Student: The target is a HEPN domain-containing protein from Gammaproteobacteria: MALKNDYLQIAKRALKASNDTRKVQEKSAFLAYHAFESAGCALADHDGQGVGPSVSHNQKIQRFQQAAVNHCDSATQLKIATTAVLLHNLRNKLLYPNYDASSGTFSRPENMLTQSQSNSLRNDVKGIADEVEKII

The starting design is an antibody Fv: VH: QVQLQQSAAELARPGASVKMSCKASGYTPDFDLMHWIKQRPGQGLEWIGYILEVLGSAEYNQKFRDKTTLTADKSSSTAYMQLSSLTSEDSAVYYCARIDLRTPSDFYWGQGTLVTVSA VL: QAVVTQESALTTSPGETVTLTCRSSTGAVTNANFANWVQEKPDHLFTGLIGGNNKRMPGVPARFSGSLIGDKAALTITGAQTEDEAIYFCALQIGPYTVFGGGTKLTVL

Predicted structure:
């Protein structure tokens, strides 16, 4: 059983959980992030790149983008790249109190995005994972 | 039509701070990056950083991390950049530029804010 | 850190096709770098031309196109006009950062 298939299943289960938790938008969005990274590991493994425990989150995303050059069309490559930039900015905002220096206050993760924004992110990631599934 | 209106030119002394603004209009806010760019006379463009306005999340070019602070007020659709501890090296035109991560073909520029640092 | 390199200057003539290139020190430019091209005219007038690798901004003439050529991003002006004399910058997304090239001064004689 190839490692890429395990990562794809992990991504699909994270997307299911993301959809099941859509009313808790920050958790739904974090599960979408998890699915994105896992789909990325699936494609990177398919491309012959390492995705073991010593590979950082940033390296996994870089290897996802590199593998996408070899296996995905230009539209999918762009969608992966812009989603990666968004998730780079969003990930910690979904987990921790967020200090706003301009107001001097903290915001909880649920206040960082709307359900509509979380749903859009989940749908974008599902589309990416579906393309990865077709390839591997 | 997306428009970016930047604040007026600034004249400052060495060691002071200035804060400039970039007000956006003509679009519905989403996951927009507001970039800030420096141009000194006779030199190319230097990327300072961006702010993802709806999240208040900023990413900086390492060169500018101790010089600049990027903030946003999403209720007024205004991004801000503060320059601290000014020197003559900070005399430049500063631009804001917007990219929507969901429609990244949309790349709009402000008219620039001139900062002059003189003793 | 990553360096983005452009031709410092190019000269063309009205009606000619000219191609400006944008190279990354980190490797081949791909669609993941989602190249952006901007035109600077006198008095620091910046106009976005191409975003997301190859999408023309509204109002940009069809003679401007963006593409990947070999390992580089490219801006092609098909049938250059005298008003195209300007400085052209590319920007590439490299990891979490945006990196501008040094700009190409295009002269149209």
């Amino acid at each position: 059983m190839a490692l890429k298939n395990d990562y794809l299943q992990i991504a699909k289960r994270a997307l299911k959980a993301s959809n099941d938790t859509r009313k808790v938008q920050e958790k739904s969005a974090f599960l979408a992030y998890h699915a994105f990274e896992s789909a990325g590991c699936a494609l990177a493994d398919h491309d012959g790149q390492g995705v073991g425990p010593s590979v950082s989150h940033n390296q996994k995303i870089q290897r996802f983008q590199q593998a996408a050059v070899n296996h995905c069309d230009s539209a999918t490559q762009l969608k992966i790249a812009t989603t990666a930039v968004l998730l780079h900015n969003l990930r910690n905002k979904l987990l921790y109190p967020n200090y706003d220096a301009s107001s001097g206050t903290f915001s909880r993760p649920e206040n960082m995005l709307t359900q509509s924004q979380s749903n859009s992110l989940r749908n974008d990631v599902k589309g990416i994972a579906d393309e990865v599934e077709k390839i591997i | 039509q997306v428009q970016l209106q930047q604040s007026a030119a600034e004249l400052a002394r060495p060691g002071a701070s200035v804060k400039m603004s970039c007000k956006a209009s003509g679009y519905t806010p989403d996951f927009d990056l507001m970039h800030w760019i420096k141009q000194r006379p006779g030199q190319g463009l230097e990327w300072i950083g961006y702010i993802l306005e709806v999240l208040g999340s900023a990413e900086y070019n390492q060169k500018f991390r101790d010089k600049t602070t990027l903030t946003a007020d999403k209720s007024s659709s205004t991004a801000y950049m503060q320059l601290s501890s000014l020197t003559s090296e900070d005399s430049a035109v500063y631009y804001c530029a917007r990219i929507d991560l969901r429609t990244p073909s949309d790349f709009y520029w402000g008219q620039g804010t001139l900062v002059t640092v003189s003793a | 850190q990553a360096v983005v390199t452009q031709e410092s200057a190019l000269t063309t003539s009205p009606g000619e096709t000219v191609t400006l290139t944008c190279r990354s020190s980190t490797g081949a430019v791909t669609n993941a770098n989602f190249a952006n091209w901007v035109q600077e005219k006198p008095d620091h007038l910046f106009t976005g031309l191409i975003g997301g690798n190859n999408k023309r901004m509204p109002g940009v003439p069809a003679r401007f196109s963006g593409s990947l050529i070999g390992d580089k991003a490219a801006l092609t002006i098909t049938g250059a006009q005298t008003e195209d004399e300007a400085i052209y910058f590319c920007a590439l997304q490299i990891g979490p950062y945006t990196v501008f090239g040094g700009g190409t001064k295009l002269t149209v004689l």

How does it sit?

Tutor: The structures, and the direction of every change in binding, are computed predictions that no measurement has confirmed. Numbering is sequential along each chain; residues marked VH or VL are the antibody's, and all others are the target's.

The site is mostly helical. VH Y50 and VH S57 hydrogen-bond to N89, and VH E59 to H88. VH F31, VH L52 and VH L101 gather around L86, while VL F34 covers L78, A81, T82 and V85.

Student: What comes of the first round, VH S57→A / VH P104→F, in CDR-H2 and CDR-H3?

Tutor: It ranks about the same, so the start remains the running best. Alanine cannot hydrogen-bond to N89, while phenylalanine adds contacts with A81 and V85. The pose also shifts, so neither edit can be judged alone.

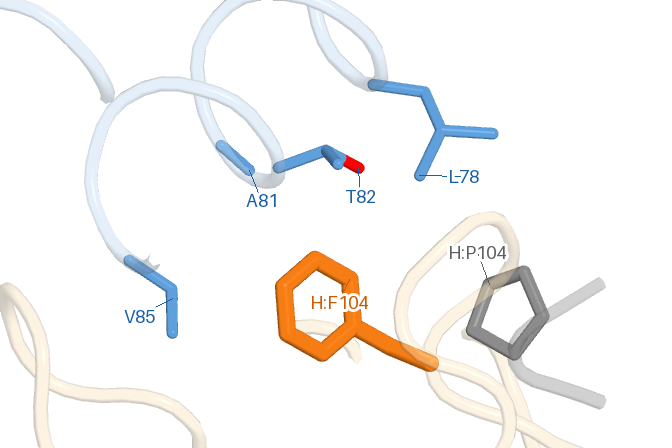
VH P104→F beside L78, A81, T82 and V85, with the old side chain gray, the new one orange and target residues blue. Throughout, dashed lines are the polar contacts of just the one model drawn; the text goes by what most predictions agree on, which may be fewer bonds.

Student: And VL I94→Y, in CDR-L3?

Tutor: The predicted effect is positive, and this becomes the running best. Neither side chain touches the target steadily, and contacts with L78 and V85 lapse elsewhere, so the contacts do not explain the gain.

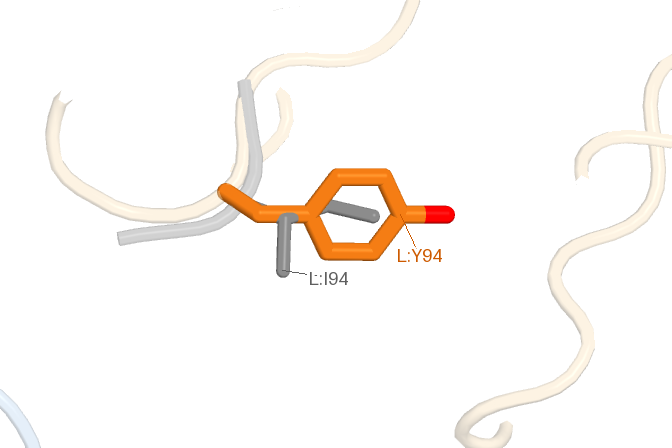
VL I94→Y, with no target residue near enough to draw.

Student: What about VH S57→Y?

Tutor: It ranks far worse. Tyrosine lies against N89 and K93 but loses serine's hydrogen bond, and VH L55 comes away from N89. A hydroxyl on a long aromatic side chain probably cannot stand in for one close to the backbone.

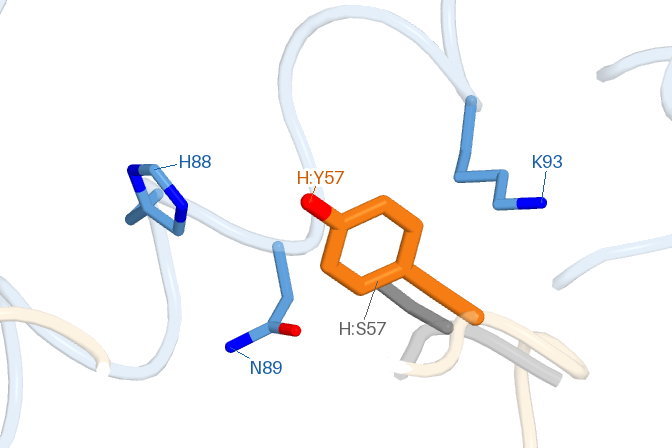
VH S57→Y with H88, N89 and K93.

Student: How does VH V54→L fare, in the same loop?

Tutor: The predicted effect is neutral, and it is not kept. Valine grazes M112 and Q117; the longer leucine rests on Q117, a polar partner that may offer little to extra hydrocarbon.

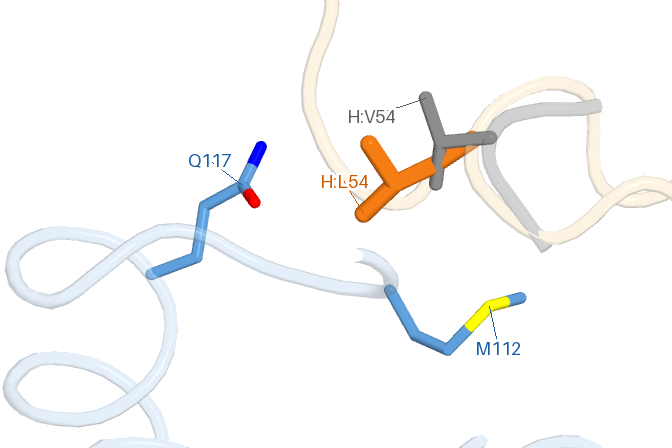
VH V54→L near M112 and Q117.

Student: And VH L33→M / VH S57→G, in CDR-H1 and CDR-H2?

Tutor: That design is predicted to bind much more weakly. Methionine meets V85 more fully, but glycine gives up the N89 hydrogen bond, and VH L55 leaves N89 and M112. A loosened CDR-H2 is plausible, though methionine could contribute, since the earlier alanine design loses that bond without ranking worse.

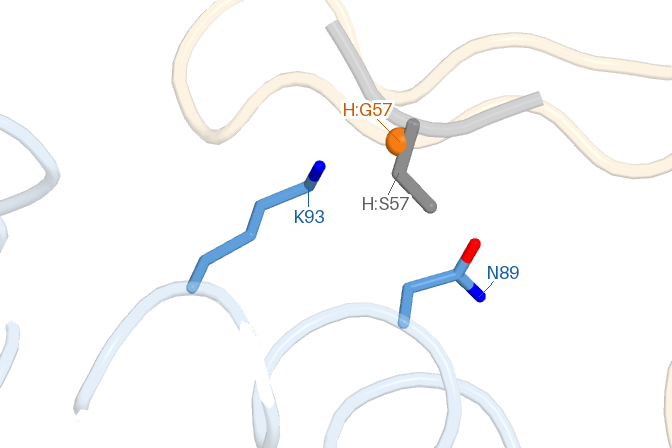
VH S57→G beside N89 and K93.

Student: What happens with VH L101→Q / VL P96→Y, in CDR-H3 and CDR-L3?

Tutor: The pair ranks worse. Leucine sits against V85 and L86, with its backbone hydrogen-bonded to T82; glutamine only brushes L78 and T82. Tyrosine keeps proline's H88 contact and adds V85. Polar glutamine likely suits the hydrophobic patch poorly, but it is not tested alone.

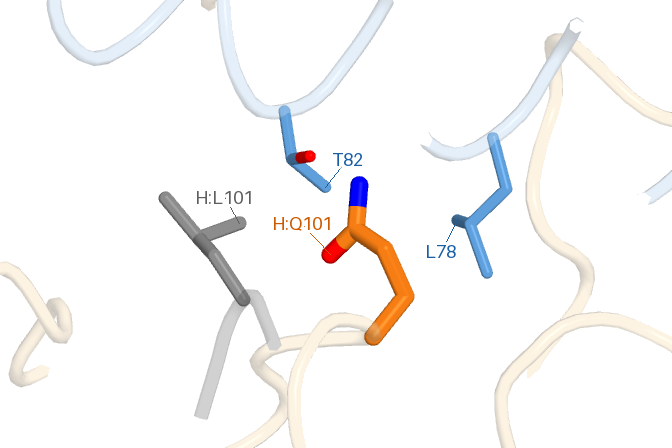
VH L101→Q with L78 and T82.

Student: And VL A32→V / VL F34→M, both in CDR-L1?

Tutor: This is predicted to bind more tightly, and both edits join the running best. Where alanine hardly reaches the target, valine meets V69, Q77 and A81. Methionine retains L78, A81 and T82, giving up V85. Together they may fit the helical surface more closely.

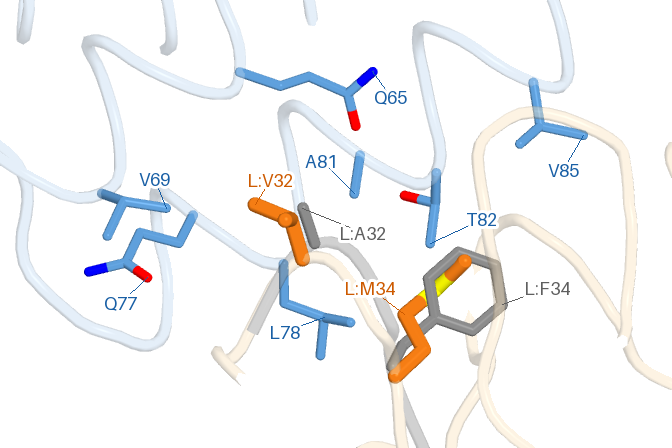
VL A32→V / VL F34→M among Q65, V69, Q77, L78, A81, T82 and V85.

Student: What does VH F31→N do in CDR-H1?

Tutor: Its predicted effect is negative. Phenylalanine spans L86 and Q117, whereas asparagine reaches only L86, and a small amide is presumably poorer cover for that leucine.

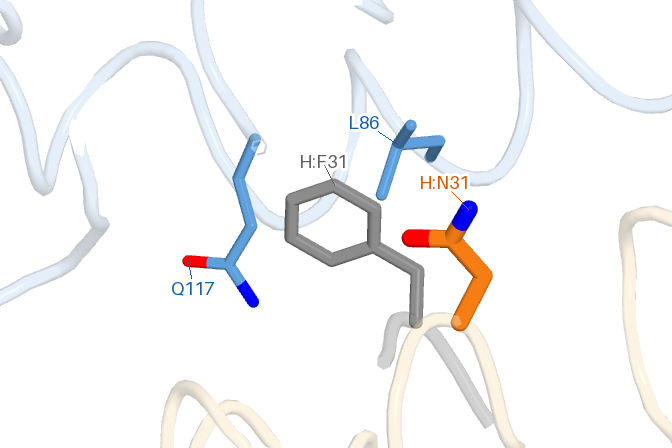
VH F31→N beside L86 and Q117.

Student: How about VH L101→I / VH T103→D, in CDR-H3?

Tutor: It ranks about level and is not carried forward. Isoleucine contacts T82 and L86, without V85 or the backbone hydrogen bond, which suggests that a hydrophobic side chain of this size can suffice. Neither threonine nor aspartate touches the target steadily.

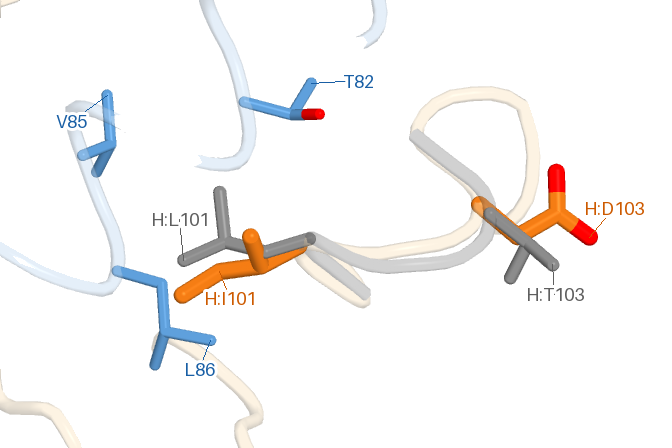
VH L101→I / VH T103→D with T82, V85 and L86.

Student: And VH L52→F / VL P96→G, in CDR-H2 and CDR-L3?

Tutor: The design is predicted to bind more weakly. Phenylalanine keeps N89 and adds L86, but glycine loses H88. Either a more flexible CDR-L3 or the bulkier ring could be responsible.

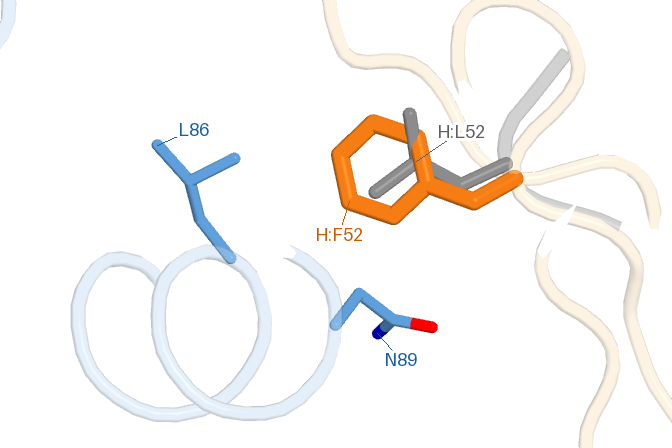
VH L52→F near L86 and N89.

Student: What about VL P96→L alone?

Tutor: The ranking is essentially unchanged, so proline stays. Leucine holds H88 and adds V85, while VH E59 stops resting against H88, perhaps an even trade.

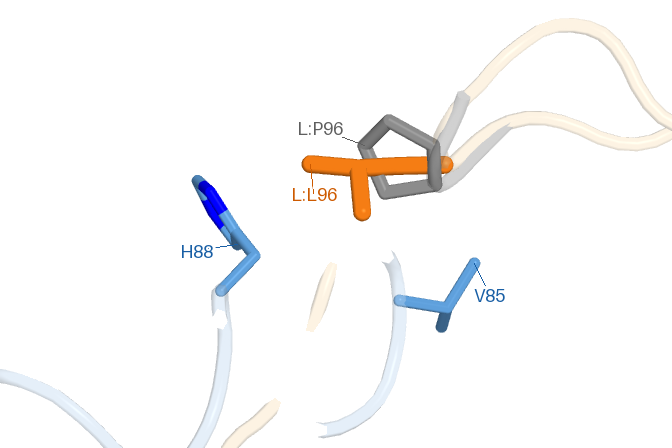
VL P96→L beside V85 and H88.

Student: How does the round with VH L101→V / VL G95→V go?

Tutor: The predicted effect is strongly negative. In CDR-H3, the shorter valine loses L86 and the T82 hydrogen bond and merely skims V85. In CDR-L3, valine meets I61, A84, V85 and H88, where glycine makes almost no contact. That could be crowding, although the two effects cannot be separated.

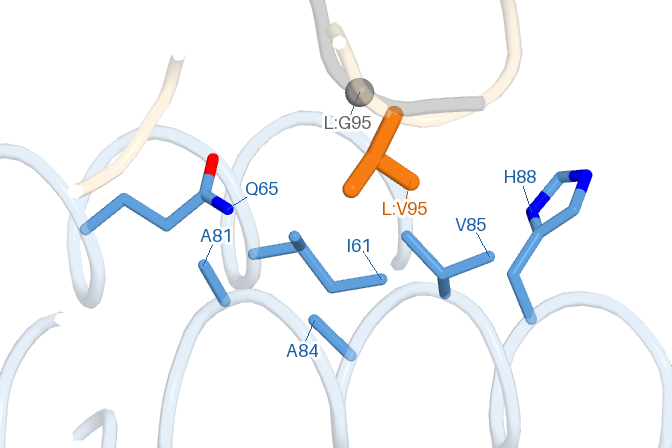
VL G95→V among I61, Q65, A81, A84, V85 and H88.

Student: And VH P104→L?

Tutor: It ranks alongside the running best and is not kept. Leucine retains T82 but loses L78. Elsewhere, VL N31 gains a hydrogen bond to Q77 as VH L101 loses its own to T82, and these may offset each other.

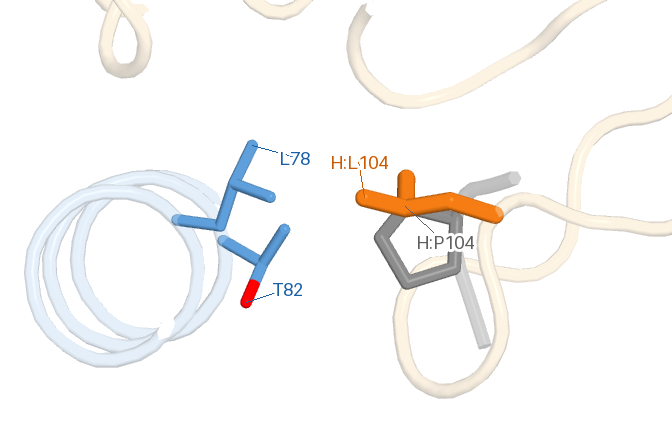
VH P104→L with L78 and T82.

Student: What about VH P104→G?

Tutor: It ranks better and becomes the running best. Proline lies against L78 and T82, whereas glycine scarcely reaches T82, and the VH L101 backbone hydrogen bond goes too. These losses do not explain the gain; possibly glycine lets CDR-H3 settle differently.

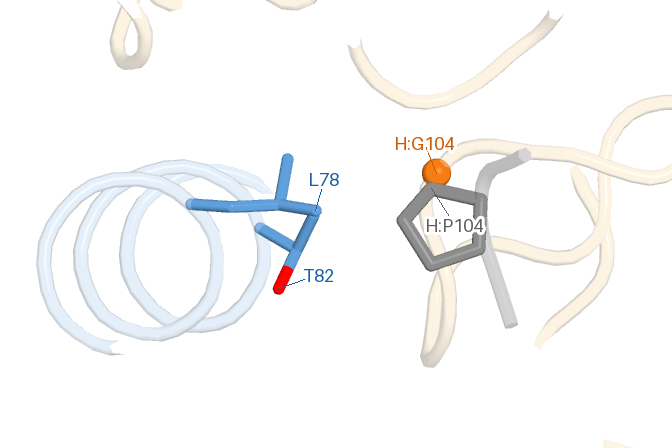
VH P104→G with L78 and T82.

Student: Which design is best overall?

Tutor: The one carrying VH P104→G / VL A32→V / VL F34→M / VL I94→Y: VH: QVQLQQSAAELARPGASVKMSCKASGYTPDFDLMHWIKQRPGQGLEWIGYILEVLGSAEYNQKFRDKTTLTADKSSSTAYMQLSSLTSEDSAVYYCARIDLRTGSDFYWGQGTLVTVSA VL: QAVVTQESALTTSPGETVTLTCRSSTGAVTNVNMANWVQEKPDHLFTGLIGGNNKRMPGVPARFSGSLIGDKAALTITGAQTEDEAIYFCALQYGPYTVFGGGTKLTVL

It ranks far better than the start, with a confidently predicted interface. VH R102, initially near the like charge of K79, now forms a salt bridge with D124 and hydrogen bonds with K79 and S120. VH D30 hydrogen-bonds to Q117.

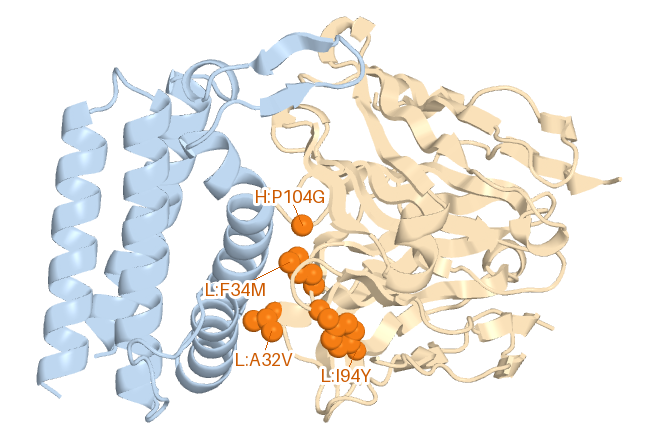
The final complex, with the target pale blue, the binder pale orange and side chains that differ from the start as orange spheres.

Student: So what does this target want from a binder?

Tutor: The predictions favor hydrophobic cover along the helix from L78 to L86: an aromatic ring at VH 31, leucine or isoleucine at VH 101, and valine with methionine at VL 32 and VL 34. Around that, they favor polar partners, with VH Y50 and a small serine at VH 57 for N89, VH E59 for H88, and VH R102 for D124. Glycine at VH 104 and tyrosine at VL 94 are favored despite little direct contact.

They disfavor tyrosine at VH 57 and asparagine at VH 31. On the less certain evidence of paired edits, they also caution against a polar or shorter residue at VH 101, valine at VL 95, and glycine at VH 57 or VL 96.